# Shaping a nanobody interface against ORF41

The target, ORF41 (possibly one domain of it): MEFPGADKVIVLDTAVGGGKMKHLALRKPMPGDLRGLKLLDVIQMDAGAVANLVPRIALNGFTAQHFYQLEPADLLEVMTEVATFFTKEQLPTQ

The starting binder, a nanobody: DVQLQESGGGLVQAGGSLRLSCAASGSVLDFRSMGWWRQAPGKEREFVARIFRLGIVLLADSVKGRFTISIDSAENTLALQMNRLKPEDTAVYYCFARSSERYWGQGTQVTVSS

Computed backbone of the complex, before any changes:
């Protein structure tokens, strides 16, 4: 599945929204998307901050309600991919 | 297309240790996550360990304190250090990598004798 304009597409292992939402398609966040949010909260993966940011940058109608339905492994992928828009982190090395 | 190849499986006595490696055709550092699943005969494939960006690791409860997942950037491999092995750890161990797609290795057999 393609989502024009997406900078990241995350395919969920467990669909949300009653099984209708299988993807999260995200564009790159802009400064305006952070209105009312603290960037440090997003980078530190505060669930409330990420839940508020995601719908602002989602291209496919992903909502905060969908975010709160994520299974743990999907949640971690979403949280880390959102944070890495700001940090450019790779997988950790030894 | 990404290819994953496991190595390091074998036969080990209970209480022993084994180190699995997974080589990838692209840079292991560029995936969103990498991990290990295992499948015993007649059972569903089950989660063992997964490492995400920003240093976050998930381990199955059954392996916490015994298994360690890591990335060796110099060797371009994912590793699973398995200590204090039990007969119930016997399974085919599969390497997993996630980007926009999911990639699986062919599997390596681990057999733990009592």
């Amino acid at each position: 599945m393609e989502f024009p304009g997406a900078d990241k597409v995350i395919v969920l292992d467990t669909a949300v929204g009653g099984g209708k939402m299988k993807h999260l398609a995200l564009r790159k966040p802009m400064p305006g998307d952070l209105r009312g949010l603290k960037l440090l909260d997003v980078i530190q993966m505060d669930a409330g901050a990420v839940a508020n940011l995601v719908p602002r940058i989602a291209l496919n109608g992903f909502t905060a309600q969908h975010f709160y339905q994520l299974e743990p492994a999907d949640l971690l992928e979403v949280m880390t991919e959102v944070a890495t828009f700001f940090t450019k982190e790779q997988l950790p090395t030894q | 297309d990404v290819q994953l190849q496991e190595s390091g499986g074998g036969l080990v006595q209970a209480g022993g240790s084994l180190r699995l490696s997974c080589a990838a055709s692209g840079s292991v550092l560029d995936f969103r996550s990498m991990g290990w699943w295992r499948q015993a005969p007649g059972k569903e494939r089950e989660f063992v360990a997964r490492i995400f960006r920003l240093g976050i690791v998930l381990l199955a409860d059954s392996v916490k304190g015994r298994f360690t997942i890591s990335i060796d950037s110099a060797e371009n491999t994912l590793a699973l250090q398995m200590n204090r092995l039990k007969p119930e750890d016997t399974a085919v161990y599969y390497c997993f990598a996630r980007s926009s797609e999911r990639y699986w290795g062919q599997g390596t057999q681990v057999t733990v004798s009592s």

The target's site has three main parts: a helix running through Ala73, Leu76, Glu77, Glu81 and Thr84, a strand from Lys8 to Val11 leading into a loop at Asp13, and a tail from Glu89 to Gln94. The nanobody meets them with its three binding loops, CDR1 to CDR3, and some framework. Numbering is sequential along each chain and follows no antibody scheme.

Each step swaps binder residues in the running best, initially the starting design. All structures and outcomes here are computed predictions, untested by experiment.

## The binding loops across the site

Step 1. Binder Leu29 and Asp30 hold the target's tail, while Arg32 pairs with target Glu77 and Glu81. Does a variant with Leu29→Ala, Asp30→Ser and Arg32→Trp bind more tightly than the running best?

Prediction: No, modelled binding is weaker. No reliable pose emerges, so the new contacts are unknown and no single swap can be blamed.

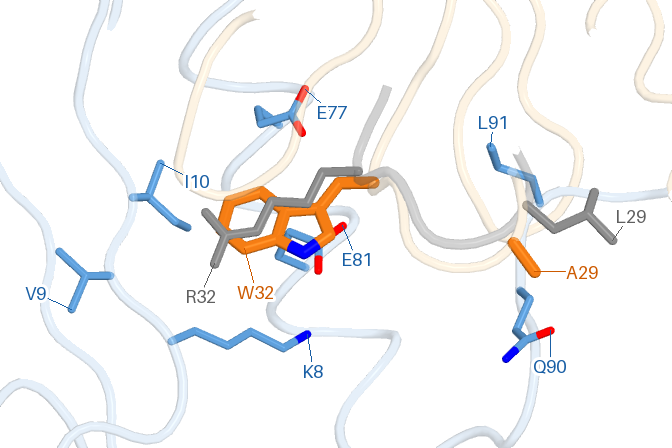
Arg32→Trp and Leu29→Ala, with old side chains in gray, new ones in orange, and target residues including Glu77, Glu81 and Gln90 in blue. The close-ups each come from a single predicted structure, whose polar contacts are dashed; the description keeps to bonds found in a majority of the models.

Step 2. Binder Leu29 rests on target Gln90 and Thr93, and Arg50 forms salt bridges with target Asp13 and Glu77. What do Leu29→Phe and Arg50→Lys do to affinity?

Prediction: They lower the expected affinity, leaving the pose uncertain. Lysine keeps the charge but may span two acids less well than arginine, though either swap could be responsible.

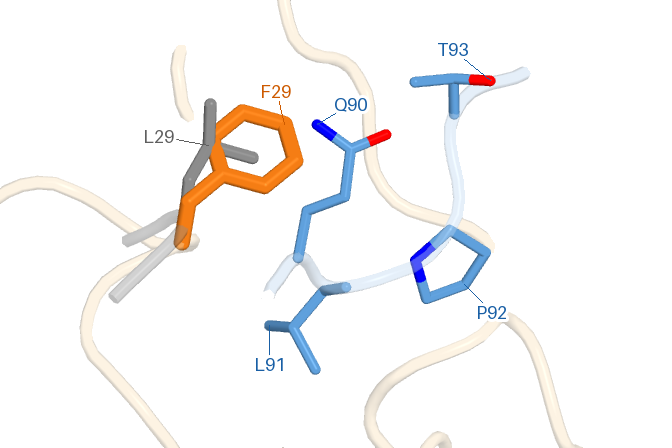
Leu29→Phe beside target Gln90, Leu91, Pro92 and Thr93.

Step 3. Binder Arg53 pairs with target Glu81 and touches Thr84 and Leu91, close to the target's positive Lys8. Would you expect Arg53→Lys to help the binder engage?

Prediction: No, it should hinder engagement. Without a dependable pose the cause is unclear, but keeping the charge is evidently insufficient in this design.

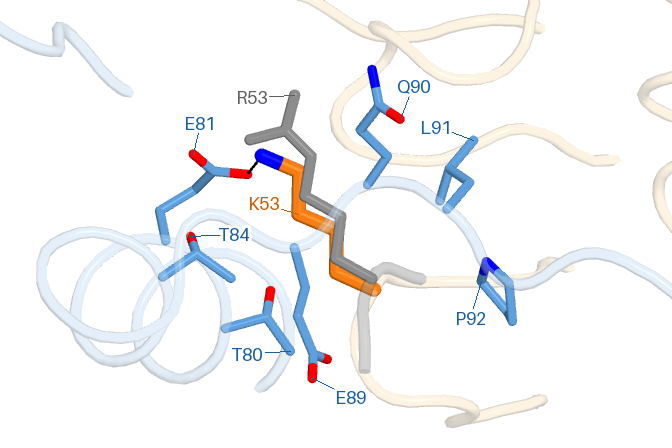
Arg53→Lys among target Glu81, Thr84 and Leu91.

Step 4. Binder Asp30 hydrogen-bonds to target Gln90, Phe52 lies on the helix, and Arg102 holds target Leu12 and Asp13. Do Asp30→Phe, Phe52→Leu and Arg102→Trp tighten binding?

Prediction: No, computed binding is far weaker, and the binder cannot be placed with confidence. Removing two polar anchors and a packing ring may compound the harm.

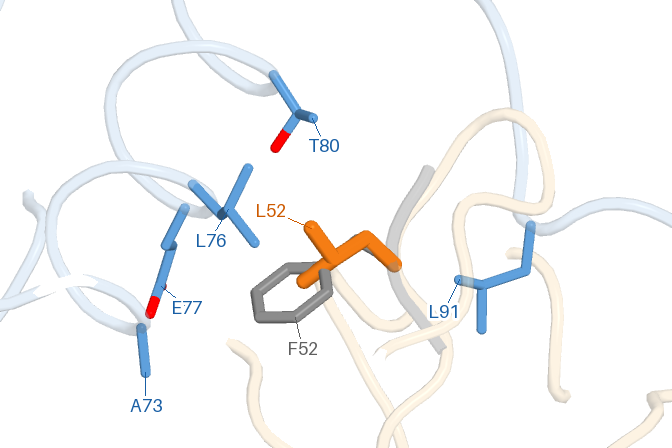
Phe52→Leu, overlaid on the earlier pose, near target Ala73, Leu76 and Glu77.

Step 5. Binder Arg53 reaches both Glu81 on the target's helix and Leu91 in its tail. What does Arg53→Ala do to affinity?

Prediction: It lowers the modelled affinity. The geometry is unresolved, but a lone methyl group probably gives up both the salt bridge and the packing.

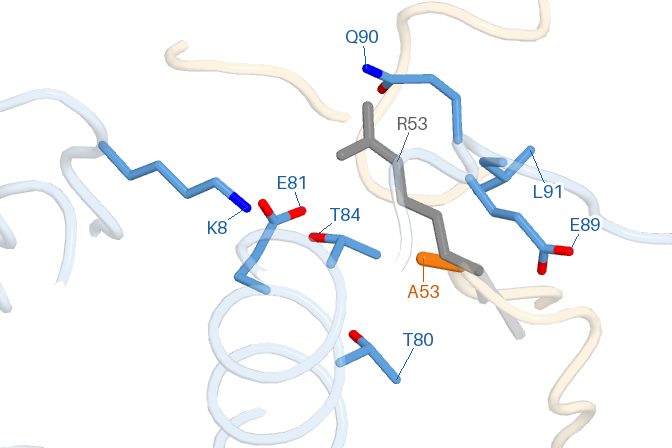
Arg53→Ala with target Lys8, Glu81, Thr84 and Leu91.

Step 6. Binder Leu54 nestles against target Thr80, Thr84 and Glu89. Would you expect Leu54→Val to help?

Prediction: No, it should hinder engagement severely. No trustworthy pose results. Valine is shorter and branches nearer the backbone, so it may miss the surface that leucine reaches.

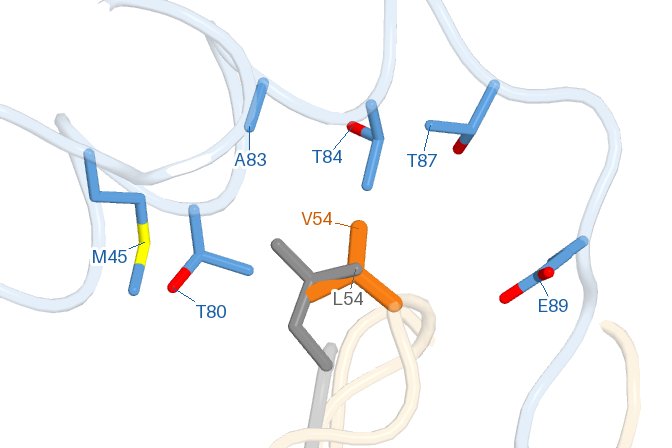
Leu54→Val near target Met45, Thr80, Thr84 and Glu89.

Step 7. Binder Phe52 covers target Ala73, Leu76 and Glu77. Does the Phe52→Trp variant bind more tightly than the running best?

Prediction: No, predicted binding is weaker. Its contacts cannot be read reliably, though the double ring may be too bulky for this patch of helix.

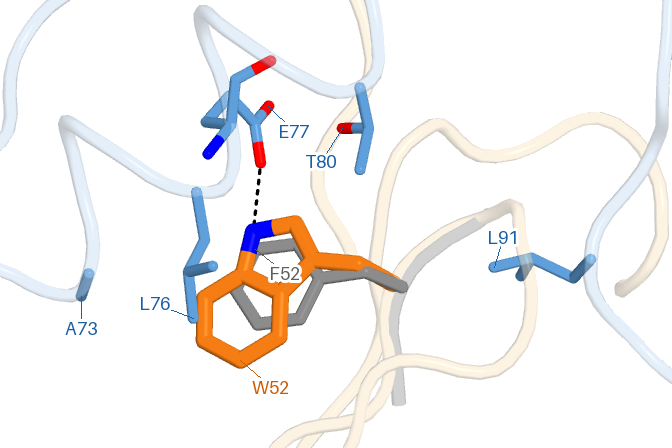
Phe52→Trp beside target Ala73, Leu76 and Glu77.

Step 8. Binder Ile51 touches target Pro92, and Leu58 touches target Ala73 and Leu76. What do Ile51→Ser and Leu58→Ser do to affinity?

Prediction: They lower the computed affinity, with the pose in doubt. Small polar serines would plausibly cover these nonpolar surfaces poorly.

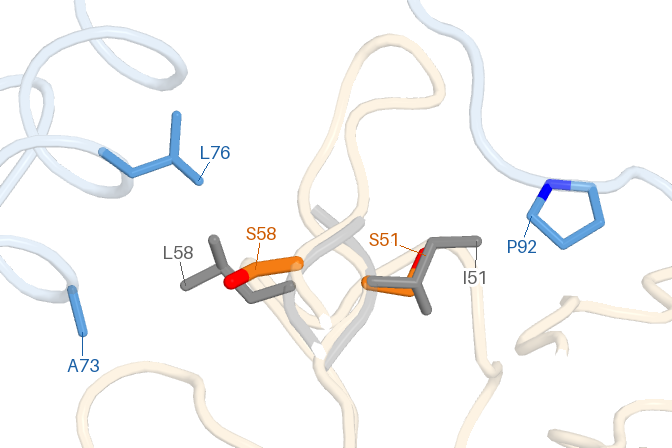
Leu58→Ser and Ile51→Ser with target Ala73, Leu76 and Pro92.

## The rim by the tail, with helix and strand contacts

Step 9. Binder Val28 grazes target Leu91, while Arg98 bonds to the target's Val11 backbone and pairs with its Asp13 and Glu77. Would you expect Val28→Tyr and Arg98→Tyr to help?

Prediction: No, they should hinder engagement. No clear pose is available, but losing a positive charge between two acids is a reasonable suspect.

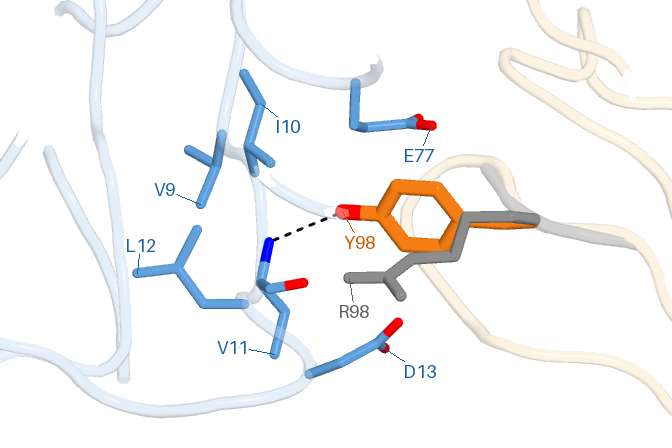
Arg98→Tyr near target Val11, Asp13 and Glu77.

Step 10. Binder Val28 makes only marginal contact with target Leu91. Does Val28→Ile alone give tighter binding?

Prediction: No, modelled binding is weaker. Placement is uncertain, and the original contact does not explain the loss.

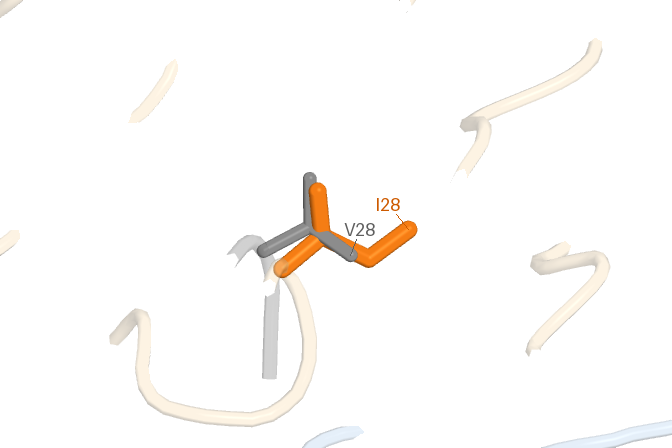
Val28→Ile, with no target residue near enough to draw.

Step 11. Binder Phe31 just brushes target Leu91, as Gly55 does target Pro92. What do Phe31→Tyr and Gly55→Lys do to affinity?

Prediction: They lower the expected affinity. With such faint original contacts and no settled pose, the reason stays open.

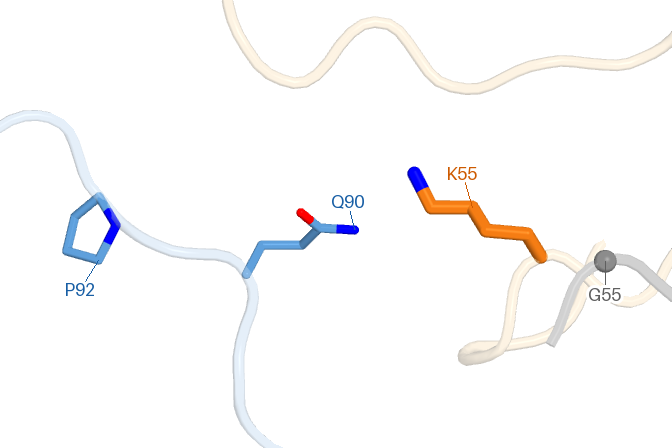
Gly55→Lys beside target Gln90 and Pro92.

Step 12. Binder Phe31 skims the tail, Arg50 bridges target Asp13 and Glu77, and Phe52 sits on the helix. Would you expect Phe31→Val, Arg50→His and Phe52→His to help?

Prediction: No, they should hinder engagement. The new contacts are undetermined, but histidine, short and mostly neutral, is probably a poor stand-in for arginine.

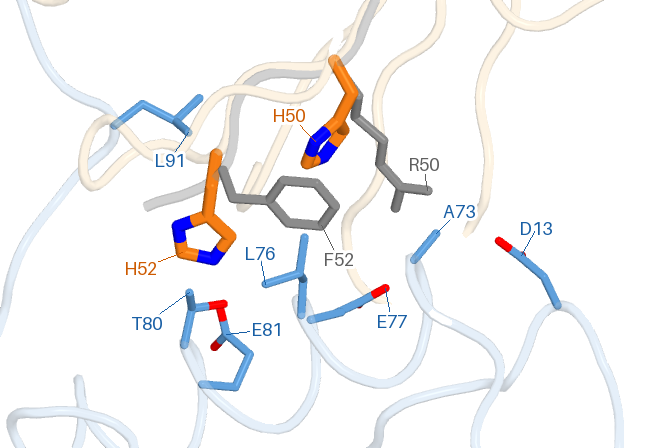
Phe52→His and Arg50→His, overlaid on the earlier pose, with target Asp13, Leu76 and Glu77.

Step 13. Binder Val28 borders target Leu91, Ile51 meets target Pro92, and Arg102 holds target Leu12 and Asp13. Do Val28→Trp, Ile51→Leu and Arg102→Tyr tighten binding?

Prediction: No, computed binding is weaker. The complex is too uncertain to show which swap matters.

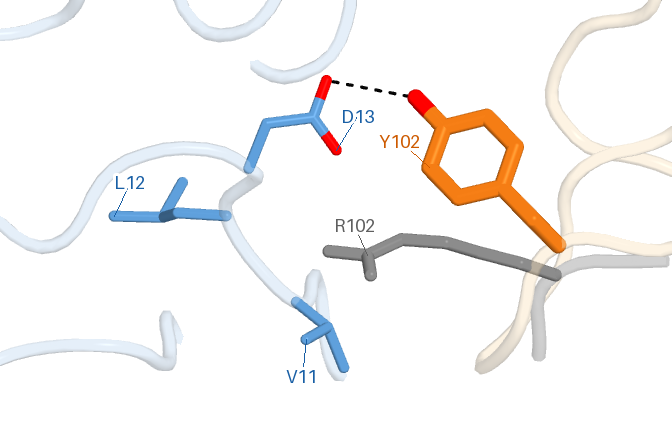
Arg102→Tyr near target Val11, Leu12 and Asp13.

Step 14. Binder Gly55 scarcely reaches target Pro92. What does Gly55→Trp do to affinity?

Prediction: Nothing meaningful, as modelled affinity holds steady. The tryptophan finds no stable partner. Binder Ile56 gains contact with target Thr80, but Leu29 and Asp30 lose their hold on target Gln90, and the Leu29 backbone bond to target Leu91 goes too. These shifts may offset each other, and the starting design remains the running best.

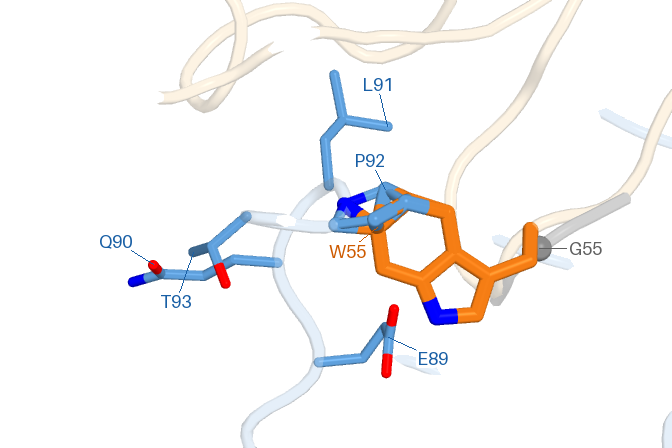
Gly55→Trp alongside target residues Glu89 to Thr93.

## The helix face and its neighbours

Step 15. Binder Arg53 pairs with target Glu81, and Leu54 leans on target Thr80, Thr84 and Glu89. Would you expect Arg53→Tyr and Leu54→Trp to help?

Prediction: No, they should hinder engagement greatly. There is no credible pose, but two large rings might crowd the helix while sacrificing a salt bridge.

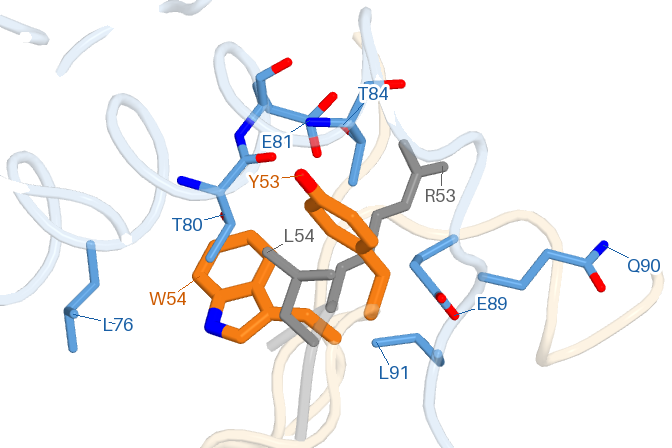
Arg53→Tyr and Leu54→Trp, overlaid on the earlier pose, near target Thr80, Glu81 and Thr84.

Step 16. Binder Leu29 lies along the tail, Arg32 bonds to the target's Val9 backbone, Glu77 and Glu81, and Phe52 covers target Ala73, Leu76 and Glu77. Do Leu29→Arg, Arg32→Tyr and Phe52→Tyr tighten binding?

Prediction: Yes, predicted binding is far tighter, and all three swaps enter the running best. Arg29 hydrogen-bonds to target Gln90. Tyr32 keeps the Val9 bond and lies against target Lys8, Val9, Ile10, Glu77 and Glu81, spanning strand and helix. Tyr52 adds a hydrogen bond to the target's Ala73 backbone.

Elsewhere, binder Ser33 gains a bond to target Glu77 and Arg98 a salt bridge to target Asp74, while binder Asp30 and Ile71 lose hydrogen bonds to the tail. The tyrosines probably suit this surface by combining flat packing with a hydroxyl for exposed backbone, though no swap can take the credit alone.

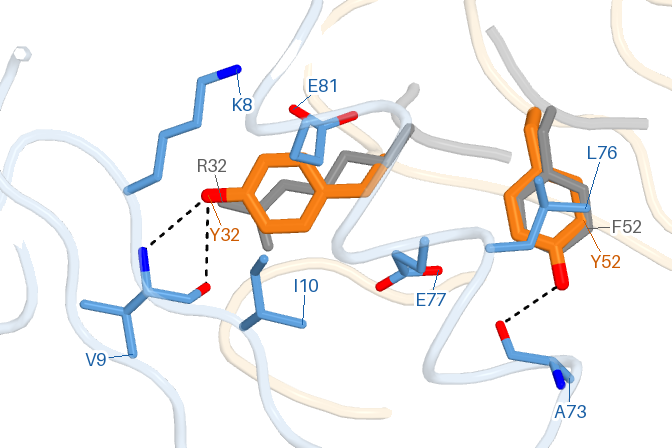
Arg32→Tyr and Phe52→Tyr with target Val9, Ile10, Ala73, Glu77 and Glu81.

## CDR3, CDR2 and the acidic patch

Step 17. Binder Tyr52 now bonds to target Ala73, while Arg102 touches target Val11 and bonds to the Leu12 backbone. What do Tyr52→Ile and Arg102→Leu do to affinity?

Prediction: They sharply lower the expected affinity and are not kept. The pose is unreliable, but neither new side chain can hydrogen-bond, and losing the ring may also cost packing.

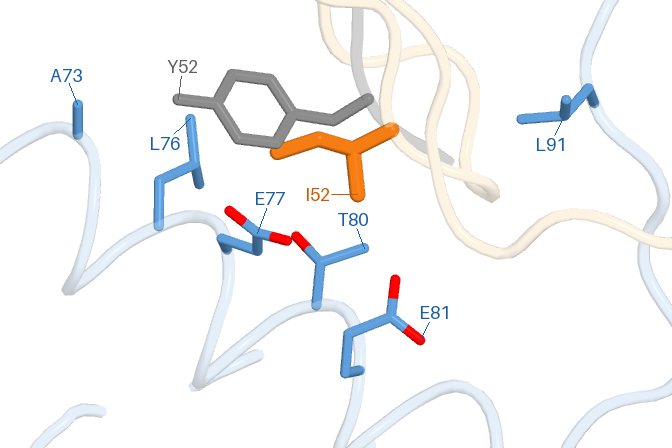
Tyr52→Ile beside target Ala73, Leu76 and Glu77.

Step 18. Binder Arg98 bonds to the target's Val11 backbone and pairs with its Asp13, Asp74 and Glu77. Would you expect Arg98→Lys to help?

Prediction: Yes, it should help, and it joins the running best. Lys98 keeps those interactions and adds contact with target Leu12. Its slimmer tip may fit better here while supplying the same charge.

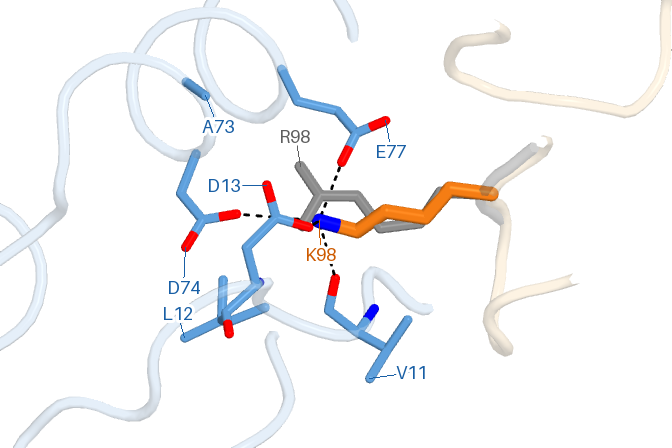
Arg98→Lys among target Val11, Leu12, Asp13, Asp74 and Glu77.

Step 19. Binder Arg53 pairs with target Glu81 and touches Thr84, while Arg102 meets target Val11 and Leu12. Does a variant with Arg53→Lys and Arg102→Glu bind more tightly than the running best?

Prediction: Yes, modelled binding is tighter, and both swaps are kept. Lys53 retains the salt bridge and also reaches target Gln90 and Leu91, while binder Arg29 gains hydrogen bonds to that leucine's backbone. However, Glu102 sits near the like-charged target Asp13, and Lys98 loses its salt bridges to target Asp74 and Glu77 and its Leu12 contact.

A better grip on the tail may outweigh these costs, but the contacts explain the gain only partly. Arg53→Lys alone fares worse in step 3, so either its surroundings now suit it or Glu102 supplies the benefit.

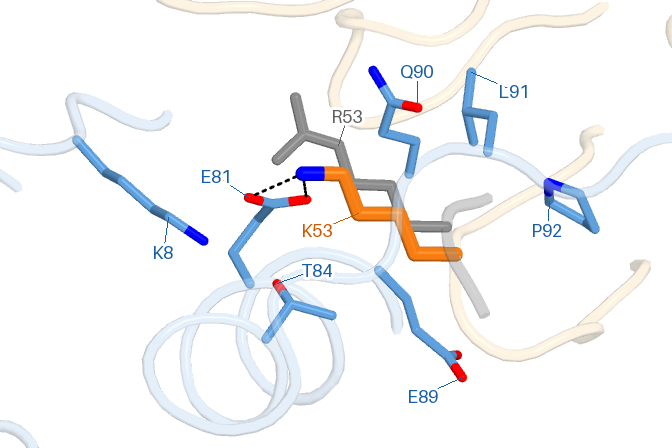
Arg53→Lys with target Glu81, Thr84, Gln90 and Leu91.

## What ORF41 wants from a binder

The best design overall carries Leu29→Arg, Arg32→Tyr, Phe52→Tyr, Arg53→Lys, Arg98→Lys and Arg102→Glu, and is predicted to bind far better than the start.

Its sequence: DVQLQESGGGLVQAGGSLRLSCAASGSVRDFYSMGWWRQAPGKEREFVARIYKLGIVLLADSVKGRFTISIDSAENTLALQMNRLKPEDTAVYYCFAKSSEEYWGQGTQVTVSS

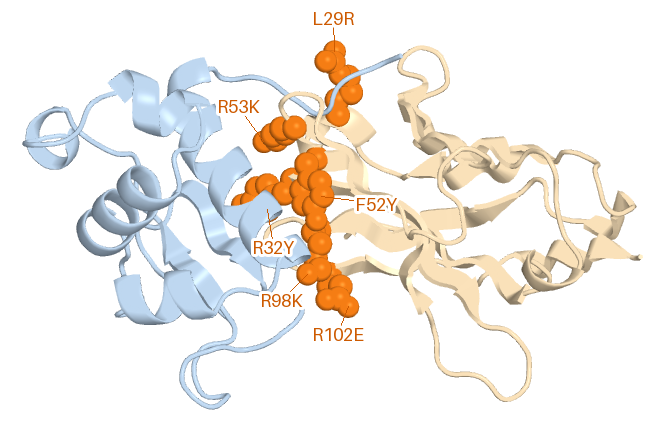
The whole final complex, with the target in pale blue, the binder in pale orange and the changed side chains as orange spheres.

The predictions favor positive side chains facing the target's acids: binder Arg50 at Asp13 and Glu77, binder Lys98 at Asp13, and binder Lys53 at Glu81. Lysine beats arginine in a direct comparison at 98, whereas the choice at 53 appears to depend on context. Position 102 need not be positive, although every variant with an aromatic or leucine there fares worse, always alongside other swaps.

They also favor, as a group, tyrosines at binder positions 32 and 52 that lie on the helix and bond to target backbone, with Arg29 holding the tail. Leucine suits position 54, and the binder's nonpolar Met34, Ile51, Ile56 and Leu58 complete the packing around tail and helix.

The predictions argue against shortening Leu54 to valine, trimming 53 to alanine, or placing tryptophan at 52 or isoleucine at 28. Combined swaps also warn, less directly, against removing the ring at 52, the charge at 50 or 98, or the nonpolar side chains at 51 and 58. Extra bulk on the rim, at 28 or 55, brings no predicted gain.